A nanobody variant series against a Flavobacterium zinc ribbon protein

The starting design was a 121-residue nanobody (VHH) modelled against a putative zinc ribbon domain-containing protein from Flavobacterium.

Target sequence: MENKILCQSCGMPLDTEAVKGTEKNGLKNNEYCKYCYENGAFKDSNMNLDEMRNNVKNQMKKLELHENAIQKAVNILPMLKRWKS

Starting design: QVQLVESGGGVVQPGRSLRLSCAASGFTDSIYGTGWYRQAPGKQRELVASIVPYVDYIYYADSVKGRFTISRDNSKNTMYLQMNSLKPEDTAVYYCAKKFLGDYGEPFKVWGQGTQVTVSS

In silico complex, binder last:
């Protein structure tokens, strides 16, 4: 069983260096992906959880993933660091 | 840069089994989903089975449930479709596909070239 390290904002897996976000000094961030976190900050810092749910749903629909898989991915979001407080 | 190569197709009698392989090369994202599709002559391509590992989700079309099994071997970067109790209706070109996000978040798919499965007497 592979350990899964997920972006703590959107839930996408961080299984390669290429998908990791960056700190201000350019080093890779191990908690957030490049689509959520760049140069030491969230790209959409005012986003709330419901908006993130919709974004994840829309991106997974563009990838034509099955609705049940999409719902499972959306249900992970409240457990992520960014949204737990 | 990502390439998918299907193998394992052939001509078999009804009731027999085949195992399809989908070998991936190049950089791959292991988690957004991958699957097997098929297209019979004169019909639209249909999803047969898919797997989204990071949410532990596997889908099978009703027409293949209980007969087909999708699986992966991460050490070989290969996905399989075990097809048991084959019927003439399973005759089709079978394709594997993987789904990715590009550098700017755009979604795209990569397809293999397909492998023919023919079930006939």
């Amino acid at each position: 069983m592979e350990n899964k390290i997920l972006c703590q904002s959107c839930g996408m897996p961080l299984d390669t260096e290429a998908v990791k976000g960056t700190e201000k000094n350019g080093l890779k961030n191990n908690e957030y992906c490049k689509y959520c976190y760049e140069n030491g900050a969230f790209k959409d810092s005012n986003m709330n959880l419901d908006e993130m749910r919709n974004n994840v749903k829309n991106q997974m629909k563009k990838l034509e993933l099955h609705e049940n898989a999409i719902q499972k991915a959306v249900n992970i979001l409240p457990m992520l660091k960014r949204w737990k407080s | 840069q990502v390439q998918l190569v299907e193998s394992g197709g052939g001509v078999v009698q009804p009731g027999r089994s085949l195992r399809l392989s989908c070998a991936a090369s190049g950089f791959t994202d292991s988690i957004y989903g991958t699957g097997w599709y098929r297209q019979a002559p004169g019909k639209q391509r249909e999803l047969v089975a898919s797997i989204v590992p990071y949410v532990d989700y596997i889908y099978y079309a009703d027409s293949v449930k209980g007969r087909f099994t999708i699986s992966r071997d991460n050490s070989k970067n290969t996905m399989y479709l075990q097809m048991n109790s084959l019927k003439p209706e399973d005759t089709a070109v079978y394709y594997c596909a993987k789904k990715f996000l590009g550098d700017y978040g755009e979604p795209f798919k990569v397809w293999g070239q397909g492998t023919q499965v023919t079930v006939s007497s």

All three binding loops touched the target. In CDR1, Ile31 lay against target Pro13 and Tyr32 against target Leu63, while Asp29 sat near the like charge of target Asp15. CDR2 reached from target Lys4 and Pro13 to the helix bearing Ala69, Lys72 and Ala73. CDR3 covered target Tyr35, Lys62 and Leu63 and formed salt bridges to target Lys34 and Glu64.

Numbering is sequential along each chain and follows no antibody scheme. Nothing was measured experimentally: every structure was predicted, and every effect was judged from the computed interface. Each candidate was compared with the parent sequence, the best design up to that point.

1. Changing proline 107 to serine in CDR3 was predicted to impair binding. Pro107 had rested against target Lys62 and Leu63, and with serine no reliable complex emerged. The ring probably supplied both nonpolar contact and loop rigidity, which a small polar residue would lack.

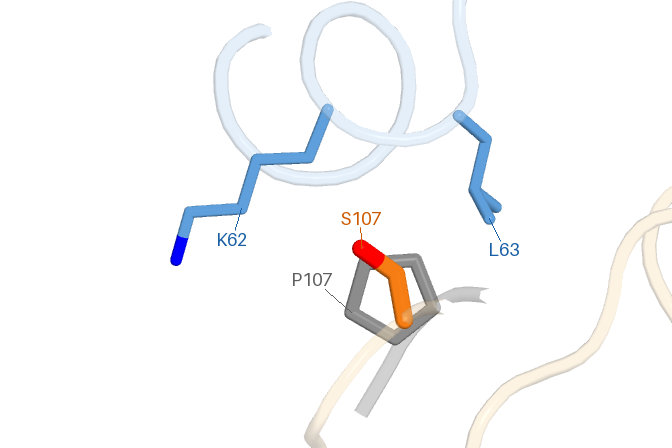
Proline 107 to serine near target Lys62 and Leu63, with the old side chain gray, the new one orange and target residues blue. Only one of the repeated predictions is pictured each time, with dashes for its possible hydrogen bonds; a bond that most other predictions lack is treated as absent in the text.

2. Valine 52 to proline in CDR2 ranked worse. Val52 had only grazed target Leu65 and Ala69, yet the candidate could not be placed with confidence. Proline removes a backbone hydrogen-bond donor and restricts the chain, so it may have distorted the base of the loop.

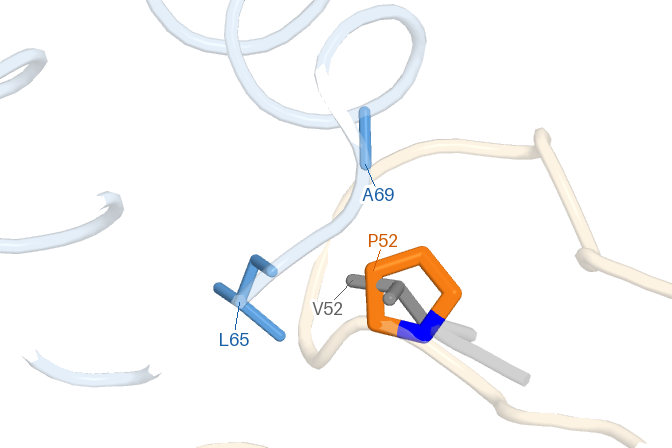
Valine 52 to proline, with target Leu65 and Ala69.

3. Phenylalanine 108 to valine in CDR3 was computed to be favorable and entered the parent sequence. Neither side chain made more than glancing contact with target Leu63. Elsewhere, binder Tyr57 gained a hydrogen bond to target Asn68, and the Gly105 backbone lost one to target Gln59. The local contacts did not explain the gain.

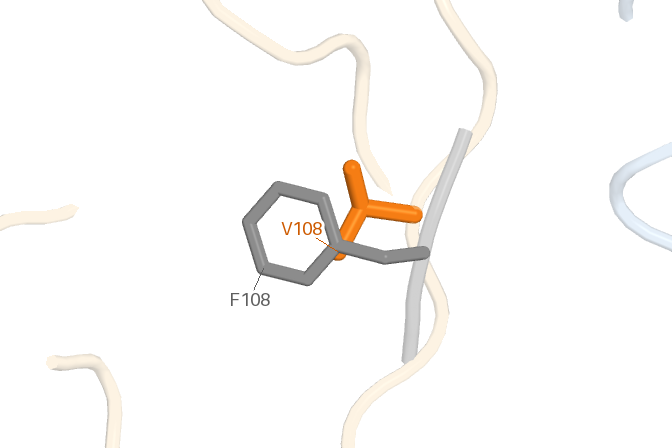
Phenylalanine 108 to valine, with no target residue close enough to draw.

4. The candidate combining valine 52 to leucine with glycine 105 to alanine in CDR3 ranked worse. Val52 had by now settled against target Ala69, and leucine reached target Leu65 as well. Ala105 pressed on target Tyr35, which glycine had only brushed. However, binder Val55 lost contact with target Ala69, so the added bulk may have displaced a neighbour. The two effects could not be separated.

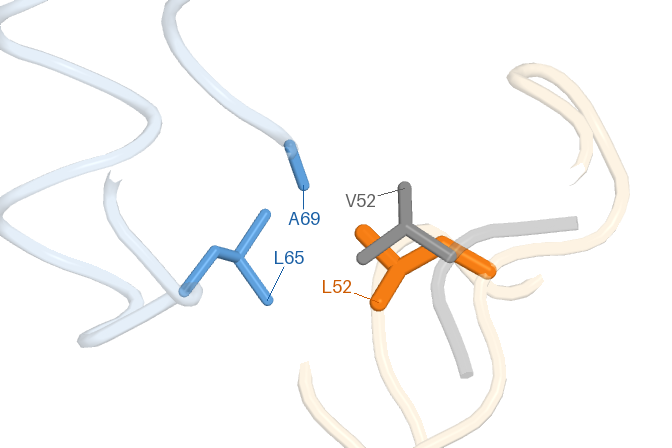
Valine 52 to leucine, with target Leu65 and Ala69.

5. Tyrosine 32 to proline in CDR1 was computed to be unfavorable. Tyrosine had spanned target Met12, Leu63 and Leu65, whereas proline kept only Leu63. Binder Leu101 gained contact with that leucine too, but proline was probably too short or too constraining to cover this hydrophobic patch.

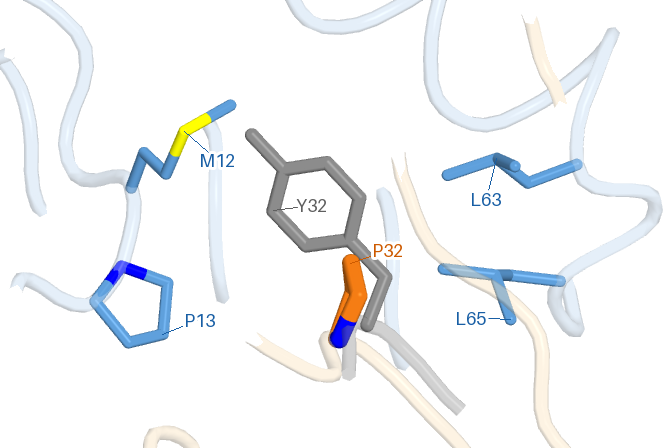
Tyrosine 32 to proline, with target Met12, Pro13, Leu63 and Leu65.

6. Together, valine 52 to proline and tyrosine 104 to proline were predicted to impair binding severely. Val52 had contacted target Ala69, and Tyr104 in CDR3 had skimmed target Tyr35. No dependable pose remained. Pro52 had already ranked worse in candidate 2, and a second proline may have added backbone strain.

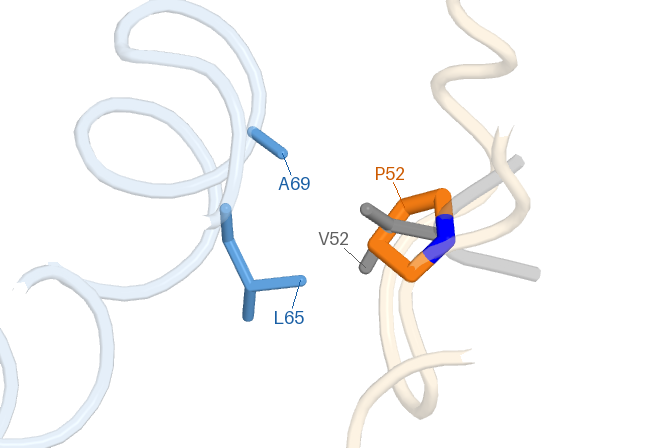
Valine 52 to proline, one of the paired edits, with target Leu65 and Ala69.

7. Threonine 34 to serine in CDR1 with tyrosine 54 to phenylalanine in CDR2 ranked better, and both edits were carried forward. Position 34 made no consistent target contact in either form. Tyr54 had rested on target Pro13, while Phe54 also reached target Met60 and Ala73. New hydrogen bonds joined the binder's Thr28 backbone to target Thr16 and Ser30 to target Asp15. Losing the hydroxyl may have let the ring settle among nonpolar residues, although neither edit was tested alone.

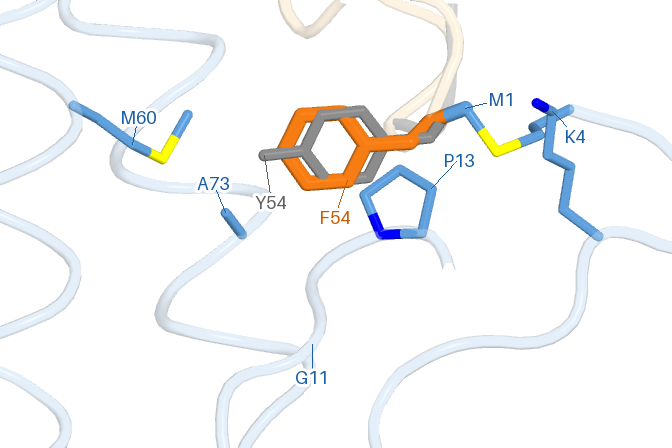
Tyrosine 54 to phenylalanine, with target residues including Lys4, Pro13, Met60 and Ala73.

8. Serine 30 to alanine in CDR1 was predicted to impair binding. The hydrogen bond to target Asp15 disappeared, leaving only faint contact with target Met12, Pro13, Asp15 and Val19. A hydroxyl can donate to a carboxylate and a methyl group cannot, which probably accounted for the loss.

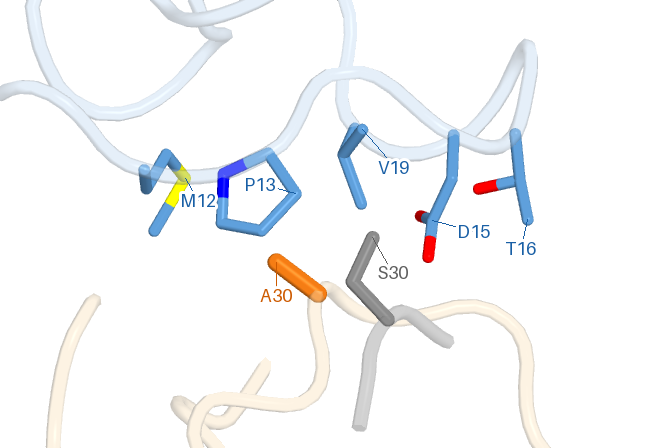
Serine 30 to alanine, with target Met12, Pro13, Asp15, Thr16 and Val19.

9. Two CDR3 edits, aspartate 103 to glutamate and proline 107 to methionine, were computed to be unfavorable. Glu103 kept the charge but lost the salt bridge to target Lys34, which paired with binder Asp29 instead. Met107 retained proline's contacts with target Lys62 and Leu63. In CDR1, the Thr28 and Ser30 hydrogen bonds to target Thr16 and Asp15 were lost, suggesting a wider shift that could not be assigned to either edit.

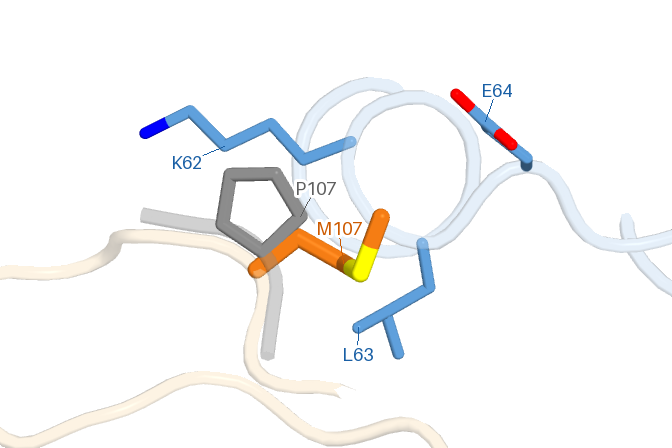
Proline 107 to methionine, with the old binder laid onto the new pose beside target Lys62, Leu63 and Glu64.

10. With valine 55 changed to tryptophan in CDR2, the candidate ranked far worse. Valine had fitted against Ala69, Lys72 and Ala73 on the target helix, and tryptophan gave no trustworthy placement. The two alanines allow a close approach, which probably left too little room for an indole ring.

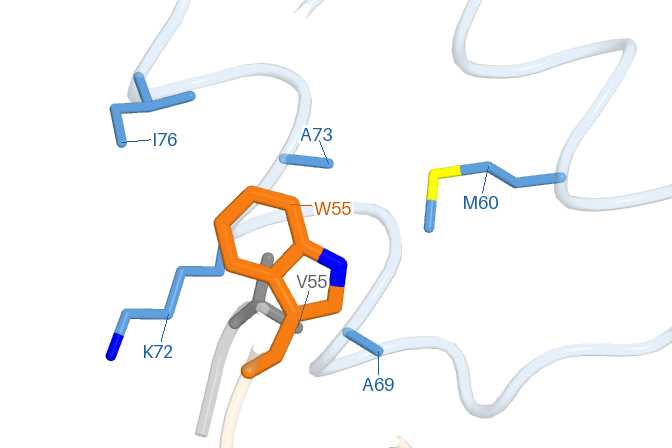
Valine 55 to tryptophan, with target Met60, Ala69, Lys72, Ala73 and Ile76.

11. Lysine 109 to tyrosine in CDR3 was predicted to impair binding. Lysine had formed a salt bridge with target Glu64. Tyrosine instead lay against target Leu63 and Glu64 and hydrogen-bonded to the target backbone from Lys62 to Glu64, while binder Thr28 lost its bond to target Thr16. The added contacts apparently did not make up for the charge pair.

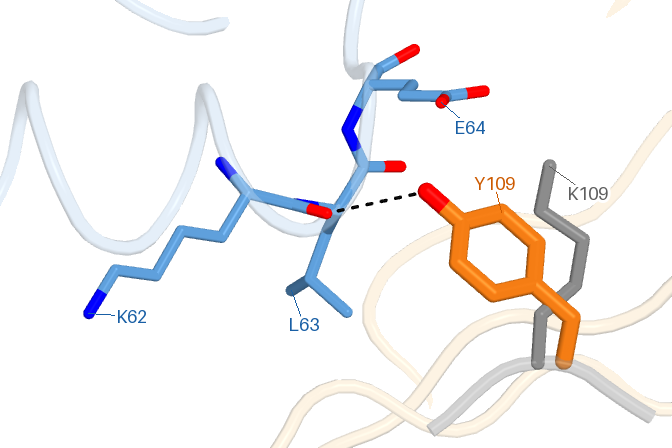
Lysine 109 to tyrosine, with target Lys62, Leu63 and Glu64.

12. Phenylalanine 54 to isoleucine was computed to be strongly unfavorable. Isoleucine touched target Gly11 and Pro13 but no longer reached target Met60 or Ala73, and the CDR1 hydrogen bonds to target Thr16 and Asp15 were lost. Hydrophobicity alone seemed insufficient here without the reach and flat face of a ring.

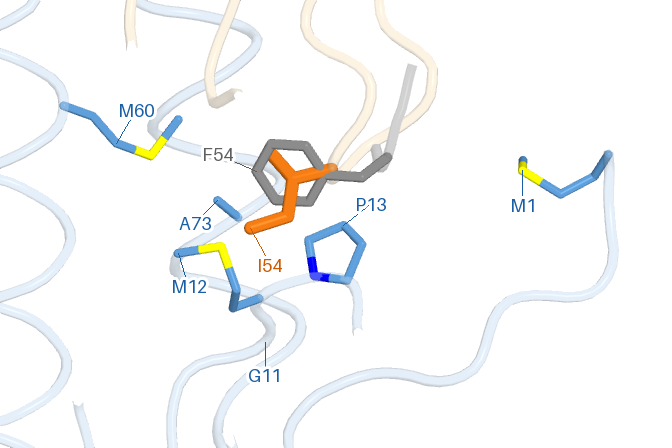
Phenylalanine 54 to isoleucine, with target residues including Gly11, Pro13, Met60 and Ala73.

13. Tyrosine 32 to leucine was predicted to improve binding and joined the parent sequence. Both residues contacted target Met12, Pro13 and Leu63, so no new partner explained the gain. Leucine may have fitted this nonpolar patch better, having more reach than proline and no hydroxyl to accommodate.

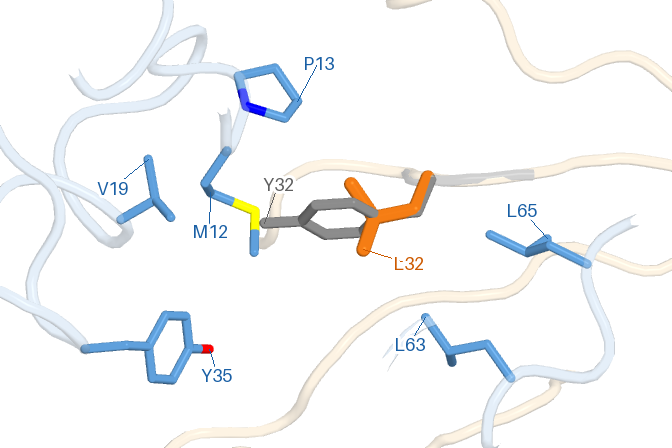
Tyrosine 32 to leucine, with target residues including Met12, Pro13 and Leu63.

14. Pairing leucine 32 to phenylalanine with glycine 105 to proline gave a candidate that ranked far worse. Phe32 kept target Met12 and Leu63 but lost Pro13. The Gly105 backbone hydrogen bond to target Gln59, present again in the parent sequence, vanished, as did the salt bridge from Asp103 to target Lys34. Proline may have reshaped CDR3, but the larger residue at position 32 could also have contributed.

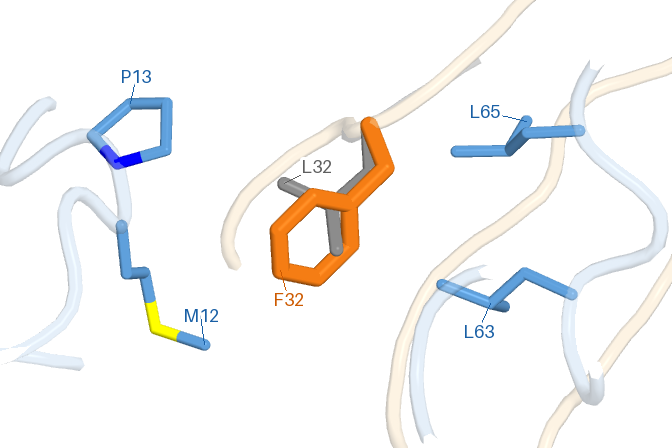
Leucine 32 to phenylalanine, with target Met12, Pro13, Leu63 and Leu65.

15. Phenylalanine 54 to tyrosine with phenylalanine 100 to tyrosine left predicted binding about unchanged, and the parent sequence was kept. Position 100 in CDR3 only brushed target Leu63 either way. Tyr54 held target Pro13 but gave up Leu6, Met60 and Ala73. Unless the edits offset each other, those extra contacts mattered less than candidates 7 and 12 had suggested.

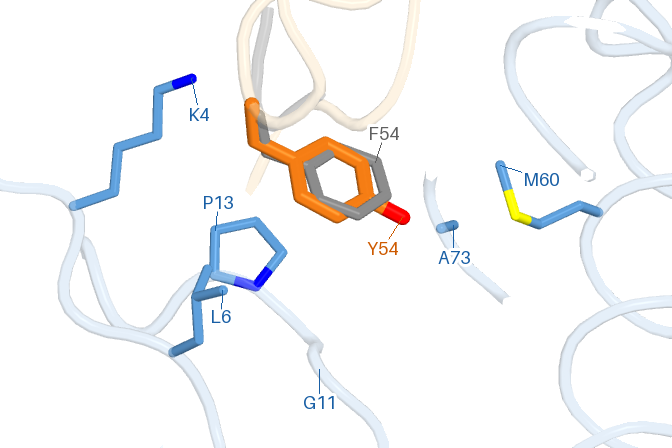
Phenylalanine 54 to tyrosine, with target residues including Leu6, Pro13, Met60 and Ala73.

16. Aspartate 103 to tyrosine ranked about the same and was not retained. The salt bridge to target Lys34 gave way to light contact with target Lys34 and Tyr35. That bridge therefore appeared dispensable, and its loss alone was unlikely to explain candidates 9 and 14.

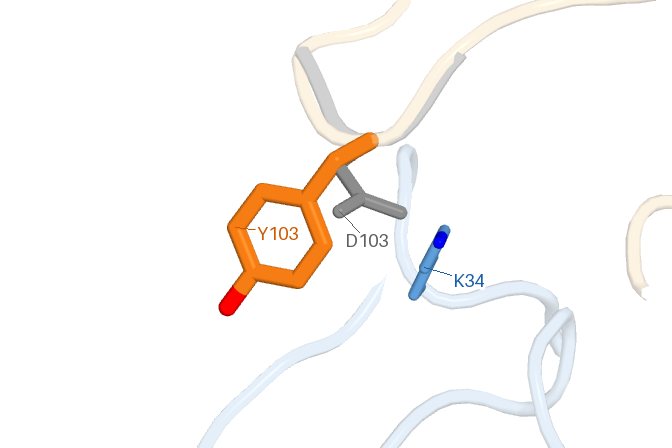
Aspartate 103 to tyrosine, with target Lys34.

The best design was candidate 13, which ranked far better than the start and had a confidently predicted interface. It carried tyrosine 32 to leucine, threonine 34 to serine, tyrosine 54 to phenylalanine and phenylalanine 108 to valine.

Final design: QVQLVESGGGVVQPGRSLRLSCAASGFTDSILGSGWYRQAPGKQRELVASIVPFVDYIYYADSVKGRFTISRDNSKNTMYLQMNSLKPEDTAVYYCAKKFLGDYGEPVKVWGQGTQVTVSS

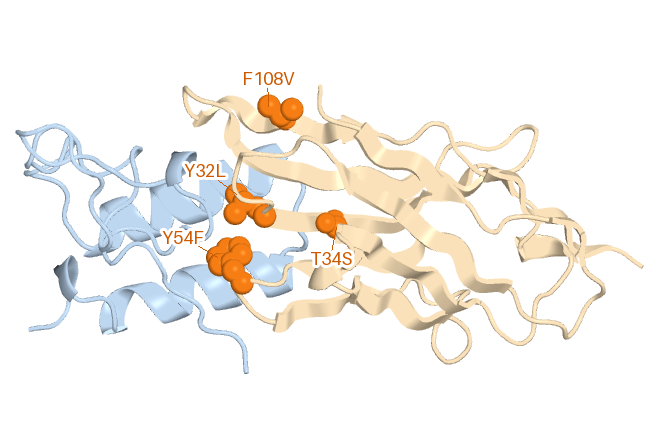
The final complex, with the target pale blue, the binder pale orange and side chains that differ from the start as orange spheres.

The predictions favored a binder that covered the target's nonpolar surface with well-sized side chains. That meant leucine at position 32 against target Met12, Pro13 and Leu63, an aromatic ring at 54 over target Pro13, a compact valine at 55 against the helix, and proline at 107 on target Lys62 and Leu63. Valine was preferred to phenylalanine at 108, for no evident contact reason. The best-supported polar contacts were the Ser30 hydroxyl with target Asp15 and the Lys109 charge with target Glu64, whereas position 103 tolerated losing its charge. Binder Asp56, Tyr57, Tyr59, Lys99, Leu101 and Gly102 also held the modelled interface but were never varied.

The predictions disfavored proline at 32 or 52, tryptophan at 55 and isoleucine at 54. Replacing Gly105, or putting leucine at 52, also ranked worse, though only in paired edits. Across the series, side-chain fit and loop shape appeared to matter more than adding contacts.